Design review of a nanobody against an ATP-dependent DNA ligase family protein

The starting design is a 124-residue nanobody modelled against an ATP-dependent DNA ligase family profile domain-containing protein from Alphaproteobacteria, or possibly one domain of it. All structures and changes in binding described here are computed, and none is confirmed by measurement.

Target sequence: MRGRKKPHGTENFILFDVVYQDGTRSSRRRIPSTHVGGLDGDKAVAALIEEQDRKIAEMSGVRRSPVKTFVRSSGQ

Starting design: QVQLVESGGGLVQPGGSLRLSCVASGFTSSDQYGARMGWFRQAPGKEREGLSLIDMDDSGPTSYSDSVKGRFTISRDNAKNTVYLQMNSLKPEDTAVYYCVALLVTGTSEYKYWGQGTQVTVSS

A model of the two together, with the target as the first chain:
């Protein structure tokens, strides 16, 4: 069985809004809190956002433009 | 449990149109963040291919494969928990079983959920 079956019930997430180089957006992207605020800070978050997008592209064959920037979603 | 139920398939002439629907249930509110829904198809003897995805979040941006861009439109009705695929200018090569899919990629976890499929046949 690939991957975990119950990710939302056992992890804390911080939400990010993402702007892509083609101008499109993805809101409230879930990033595990363990990857936020460490020594590698924004680099670790950027890498995980891009890995999530890469996995979706692999699973679907439907690709998304590279990330331009991201910020924490409001209301956290 | 996440469940996806497709409808709207059928027989249509070349150049015609169909609208597929996918009703989703069993998502938690936290599952919606980072999730995408959309459509795949599988023609006889071919591999399943992704067609279009829409984000489950507030913005709902859309993505399309090159094979259907300009002819197919994905949309969402949040009140009905439903995703649609409007298929226009249908060609015989669009004949396939069409599957609704939900993709959840969060942190290090990834999940893929499938509907049972609906047959679309384009023939003269």

Numbering runs sequentially along each chain, with no antibody scheme. In CDR1, Tyr33 lies against target Arg28 and Arg30. In CDR2, Asp55 and Asp57 meet target Ser26, Ser27 and Arg64. CDR3 residues Leu103, Val105 and Lys112 cover the target helix bearing Ile56 and Met59, and framework Phe40 rests on target Ser60. Each design is built on the best so far, called the template, and compared with it.

The first design, Asp55→Leu, replaces a residue that hydrogen-bonds to target Ser26 and forms a salt bridge with target Arg64. Predicted binding is impaired, and the template stays. No reliable pose emerges, plausibly because leucine, though similar in size, can make neither polar interaction.

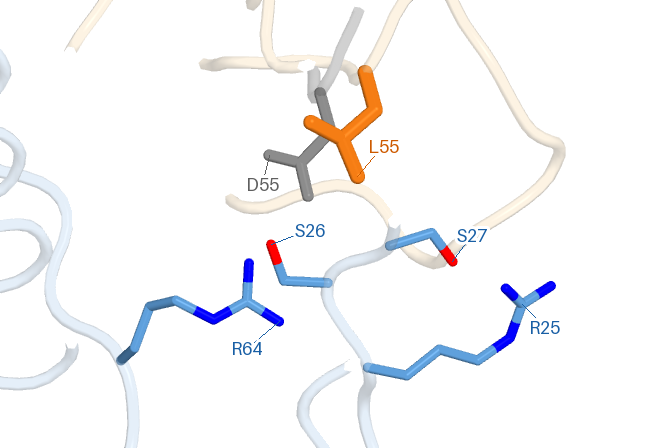
Asp55→Leu is shown with the old side chain gray, the new one orange, and target Arg25, Ser26, Ser27 and Arg64 blue. Each close-up shows one of several predicted models, with close polar atoms joined by dashes; the text counts only contacts that most of the models share.

Asp55→Thr + Ser109→Trp changes the same aspartate and a CDR3 serine that grazes target Arg4. The modelled interaction is undermined, and neither replacement is kept. The binder's placement is uncertain. Threonine lacks the charge for a salt bridge, but the bulky tryptophan may also contribute.

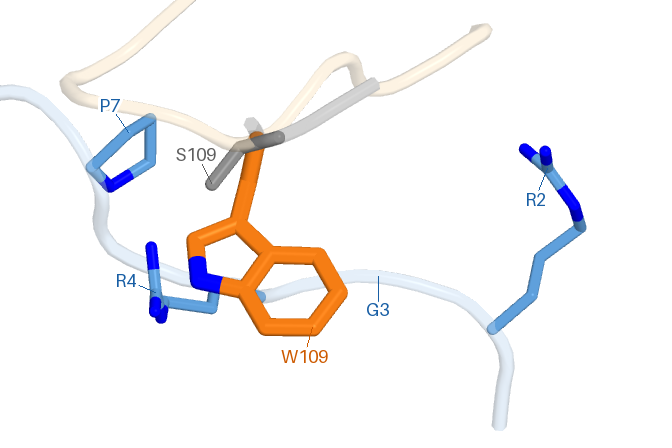
Ser109→Trp is laid onto the earlier design's pose near target Arg2, Gly3, Arg4 and Pro7.

Pro61→Gly alters a CDR2 residue in marginal contact with target Arg25 and Arg64. Its computed effect on binding is favorable, and it becomes the template. Glycine itself hardly reaches the target, but binder Ser59 now settles against target Arg25 and Ser26, while binder Thr106 leaves target Arg30. Removing proline's backbone constraint probably lets the loop fit the target strand more closely.

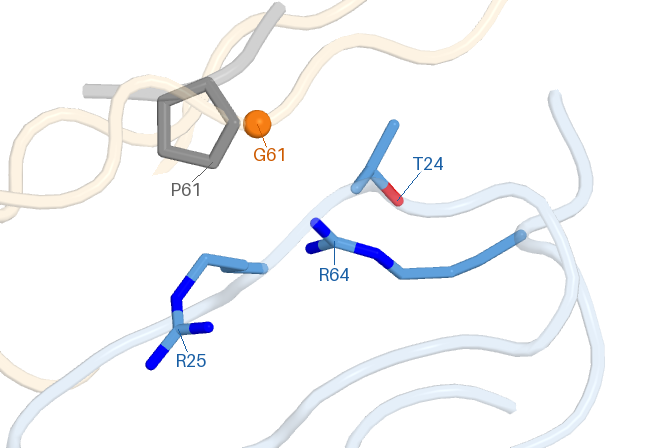
Pro61→Gly appears beside target Thr24, Arg25 and Arg64.

Leu53→Ile reshapes a CDR2 side chain resting on target Val62. Predicted affinity does not move appreciably, so leucine stays. Isoleucine touches both Ser60 and Val62 of the target, while a few contacts on the helix are traded or lost. Either aliphatic shape seems acceptable here.

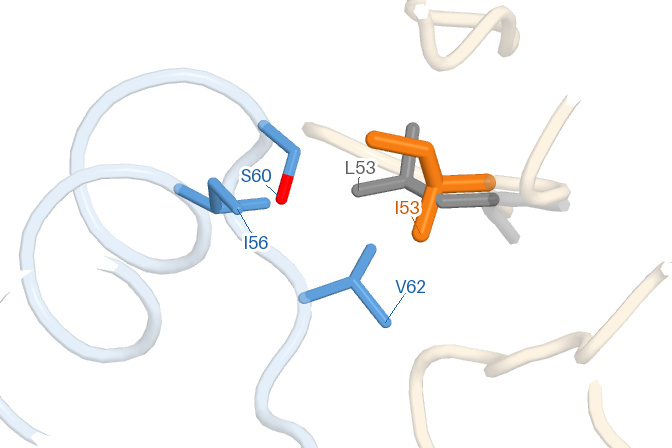
Leu53→Ile is drawn with target Ile56, Ser60 and Val62.

Tyr33→Asn + Arg36→Lys changes CDR1. The tyrosine lies on target Arg28 and Arg30, hydrogen-bonding to the former. The arginine touches target Ile56 and pairs with target Asp53, close to the like charges of Arg29 and Arg64. This variant is predicted to perform far worse than the template and is dropped. It has no dependable pose. Both shorter side chains may lose contacts, but their effects cannot be separated.

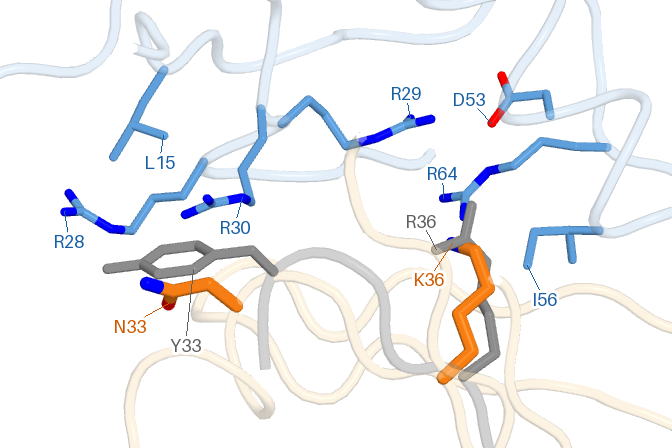
Tyr33→Asn + Arg36→Lys is shown among target Arg28, Arg29, Arg30, Asp53, Ile56 and Arg64.

Asp55→Tyr + Asp57→Glu + Ser59→Glu + Thr62→Val rewrites much of CDR2. Asp55 pairs with target Arg64, Asp57 and Ser59 hydrogen-bond to the target backbone at Ser27 and Arg25, and Thr62 brushes target Thr24 and Arg64. Computed binding worsens sharply, leaving the template unchanged. The complex cannot be modelled with confidence, perhaps because the salt bridge is gone and larger side chains crowd a close-fitting loop.

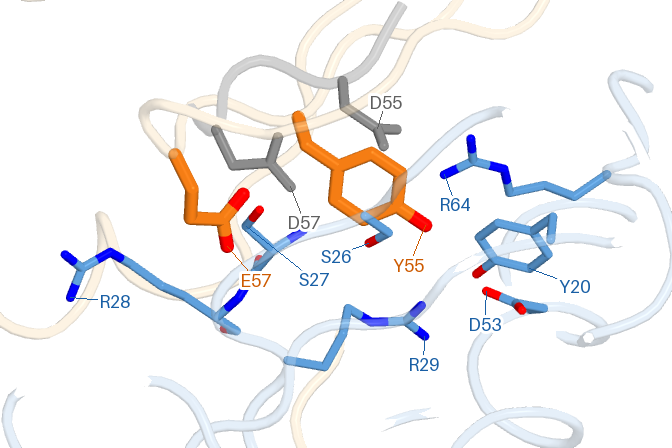
Asp55→Tyr + Asp57→Glu appears with target Ser26, Ser27, Arg28, Arg29 and Arg64.

Tyr33→Asp + Glu110→Thr replaces the ring on target Arg28 and Arg30, and a CDR3 glutamate lying against target Lys55 and Met59. Predicted binding is impaired, and the pair is set aside. Asp33 keeps both neighbors and forms a salt bridge with target Arg28, while Thr110 retains only target Met59. CDR3 gains contacts elsewhere, but lost CDR2 hydrogen bonds and reduced coverage of target Lys55 may outweigh them.

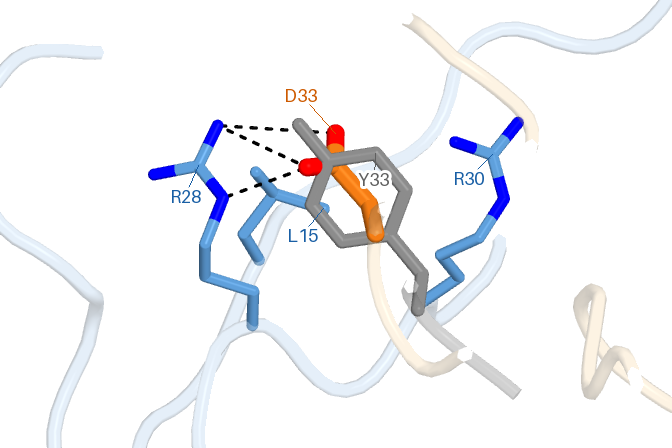
Tyr33→Asp is drawn beside target Leu15, Arg28 and Arg30.

Arg36→Val + Asp55→Lys + Gly61→Leu + Leu103→Val spans all three CDRs. Arg36 and Asp55 form salt bridges with target Asp53 and Arg64, Gly61 skirts the interface, and Leu103 covers target Ile56 and Met59. The modelled interaction is severely undermined, and the template stands. No trustworthy pose results. Lysine facing target Arg64 is a likely source of repulsion, though any of the four could contribute.

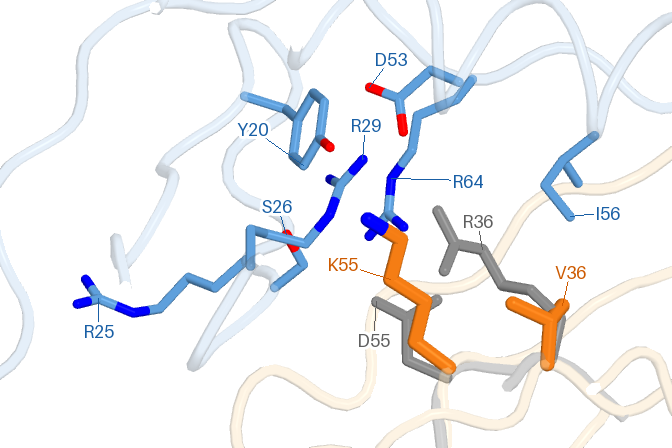
Arg36→Val + Asp55→Lys is laid onto the earlier design's pose near target Arg29, Asp53, Ile56 and Arg64.

Tyr33→Asp + Arg36→Phe again replaces the tyrosine on target Arg28 and Arg30, now with the arginine that meets target Asp53 and Ile56. The predicted effect is favorable, and this becomes the template. Asp33 pairs with target Arg28, Phe36 keeps the contact with target Ile56, and binder Asp55 and Thr106 gain hydrogen bonds to target Ser26 and Arg30. A less positive CDR1 may suit this arginine-rich surface, but neither replacement is isolated, and Asp33 also occurs in the unfavorable pairing with Thr110.

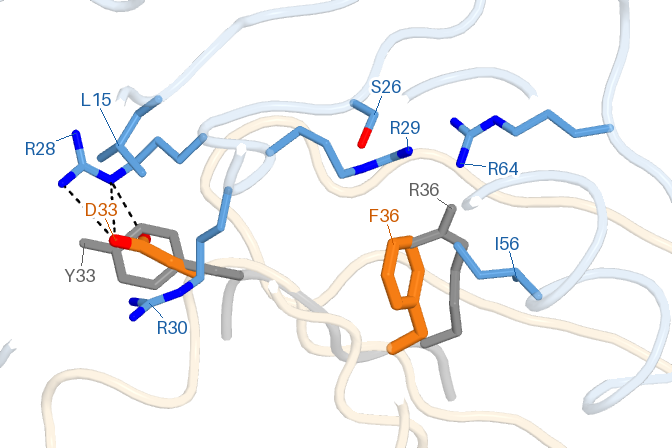
Tyr33→Asp + Arg36→Phe is shown with target Arg28, Arg29, Arg30, Ile56 and Arg64.

Gln32→Tyr + Gly34→Tyr + Phe36→Arg + Leu104→Ala comes next. Gln32 and Leu104 have no lasting target contact, Gly34 grazes target Arg28, and Phe36 rests on target Ile56. Predicted affinity moves strongly upward, and all four enter the template. Tyr34 lies against target Arg29, Gln52 and Ile56 and hydrogen-bonds to Arg64. Binder Asp33 switches from target Arg28 to Arg30, making a salt bridge and a backbone-to-backbone hydrogen bond, and the backbone of Tyr32 bonds to the same arginine. The restored Arg36 touches target Ile56 and Arg64, while Ala104 stays peripheral. Tyr34 plausibly fills space between the target's strand and helix, although this design alone cannot assign credit.

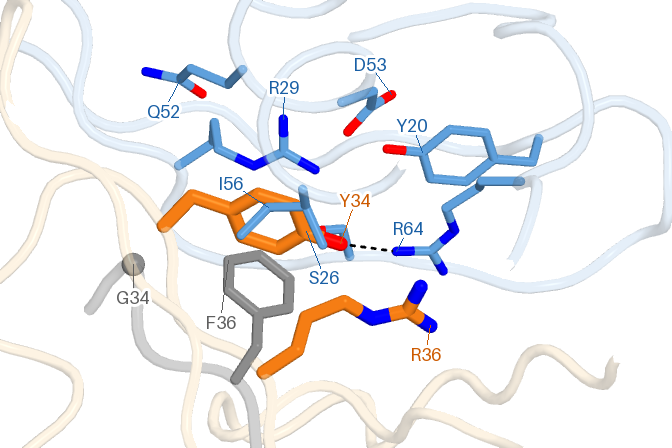
Gly34→Tyr + Phe36→Arg appears among target Arg29, Gln52, Asp53, Ile56 and Arg64.

Asp55→Leu is tried again on this template, where the aspartate still pairs with target Arg64. The variant is expected to perform far worse and is not kept. Leucine touches target Ser26, but the salt bridge disappears, as does the hydrogen bond from binder Tyr34 to target Arg64. The aspartate may both offset that arginine's charge and hold it in place for the tyrosine.

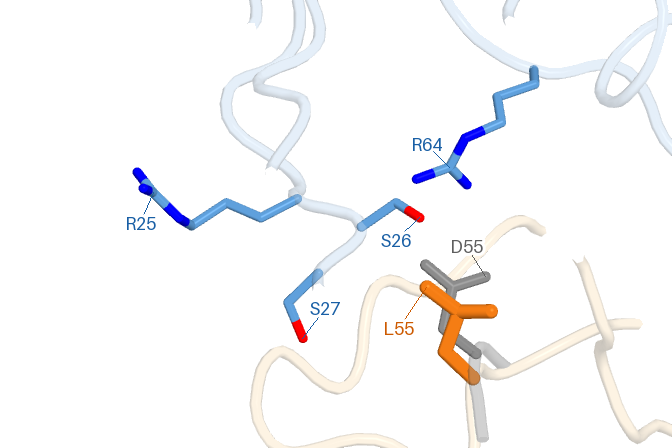
Asp55→Leu is drawn with target Arg25, Ser26, Ser27 and Arg64.

In Asp31→Glu + Tyr32→Thr + Asp55→Tyr + Glu110→Asp, the first two positions adjoin target Arg30, Asp31 loosely and Tyr32 through its backbone. Asp55 pairs with target Arg64, and Glu110 lies on target Lys55 and Met59. Computed binding worsens greatly, so the template remains. No convincing pose is found. Losing the charge at 55 is a plausible cause, though not an isolated one.

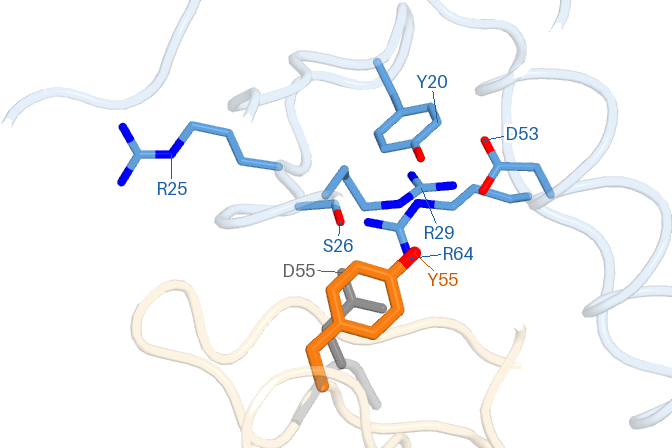
Asp55→Tyr is shown near target Tyr20, Arg25, Ser26, Arg29, Asp53 and Arg64.

Asp55→Tyr + Ala104→Arg changes the partner of target Arg64 and a CDR3 alanine just within reach of target Ile56 and Met59. Predicted binding is heavily impaired, and the design is dropped. Its placement is unresolved. Both replacements make the binder more positive, which probably suits this basic target poorly.

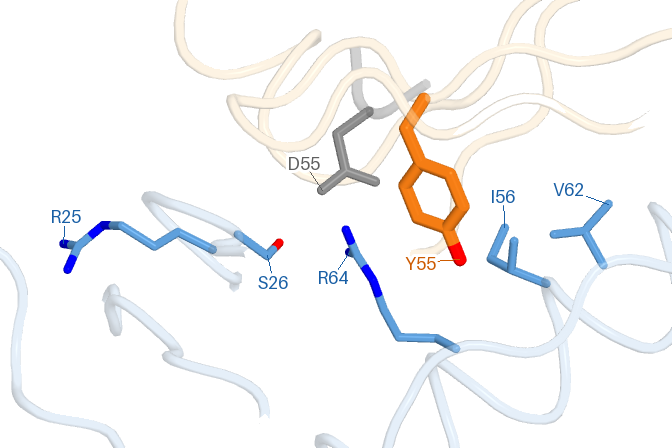
Asp55→Tyr appears beside target Arg25, Ser26, Ile56, Val62 and Arg64.

Asp55→Phe + Lys112→Val replaces that aspartate along with a CDR3 lysine that lies on target Met59 and hydrogen-bonds to its backbone. The modelled interaction is badly undermined, and neither is carried forward. There is no reliable pose to inspect, but nonpolar side chains cannot reproduce either polar link, which may explain the loss.

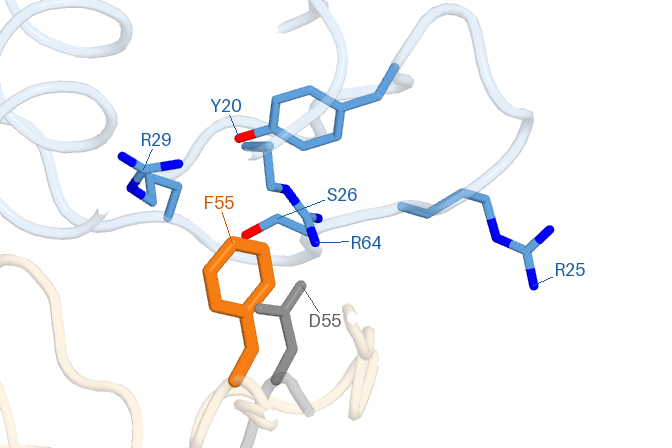
Asp55→Phe is drawn with target Tyr20, Arg25, Ser26, Arg29 and Arg64.

Asp31→Trp + Asp33→Trp + Ser59→Ala + Gly61→Trp alters CDR1 and CDR2. Asp31 brushes target Arg30 and Asp33 pairs with it, Ser59 bonds to the backbone of target Arg25, and Gly61 sits near target Arg25 and Arg64. The computed effect is strongly unfavorable, and the template stays. Trp31 finds no steady partner, Trp33 moves to target Pro32, Leu48 and Gln52, and Trp61 meets target Thr24 and Arg64. Ala59 keeps its packing but loses the hydroxyl's hydrogen bond. The added bulk apparently cannot make up for the lost polar contacts, including those to target Arg30.

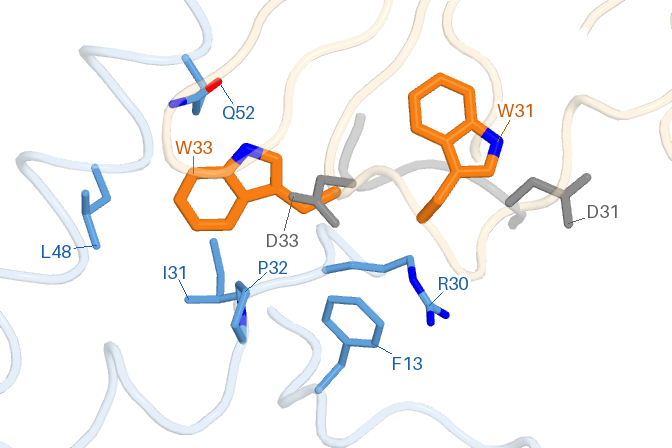
Asp31→Trp + Asp33→Trp is shown with target Phe13, Arg30, Pro32, Leu48 and Gln52.

Tyr34→Thr replaces the ring that touches target Arg29, Gln52 and Ile56 and hydrogen-bonds to Arg64. Predicted affinity moves steeply downward, so tyrosine stays. Threonine reaches only target Arg30, and binder Asp33 loses its hold on that residue. This single replacement suggests that the tyrosine both bridges the site and positions its neighbor.

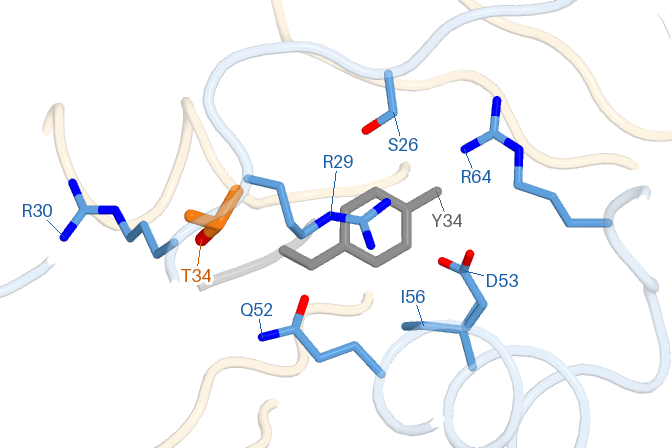
Tyr34→Thr appears among target Arg29, Arg30, Gln52, Ile56 and Arg64.

The best design overall differs from the start by Gln32→Tyr + Tyr33→Asp + Gly34→Tyr + Pro61→Gly + Leu104→Ala. It is predicted to bind far better than the start, with a confidently modelled interface.

Final design: QVQLVESGGGLVQPGGSLRLSCVASGFTSSDYDYARMGWFRQAPGKEREGLSLIDMDDSGGTSYSDSVKGRFTISRDNAKNTVYLQMNSLKPEDTAVYYCVALAVTGTSEYKYWGQGTQVTVSS

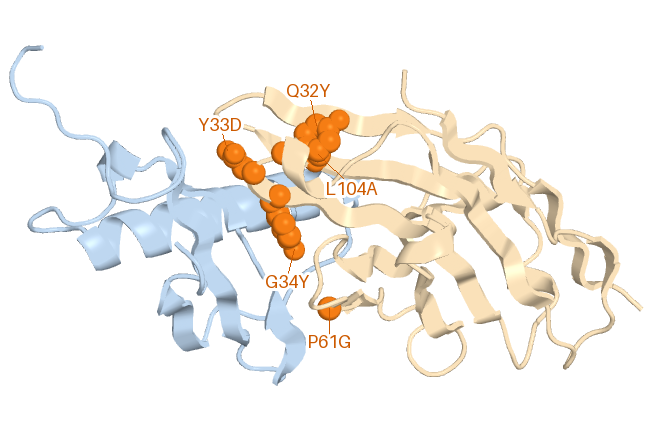
The whole final complex is shown with the target pale blue, the binder pale orange, and side chains that differ from the start as orange spheres.

The predictions favor a binder that meets the target's arginines with acidic and hydrogen-bonding groups while covering its helix. The clearest preferences, each backed by a single replacement, are aspartate at 55 to pair with target Arg64 and tyrosine at 34 to span target Arg29, Gln52 and Ile56. Glycine is preferred over proline at 61, and position 53 accepts leucine or isoleucine.

Other preferences rest on modelled contacts and combined replacements. These are Asp33 against target Arg30, small polar residues at 57 and 59 along target Arg25 to Ser27, aliphatic Leu103 and Val105 on the helix, and Lys112 at target Met59. Both arginine and phenylalanine at 36 reach target Ile56 in improved designs. The predictions argue against a neutral or positive residue at 55, a small side chain at 34 and, less certainly, several bulky additions at once to CDR1 and CDR2.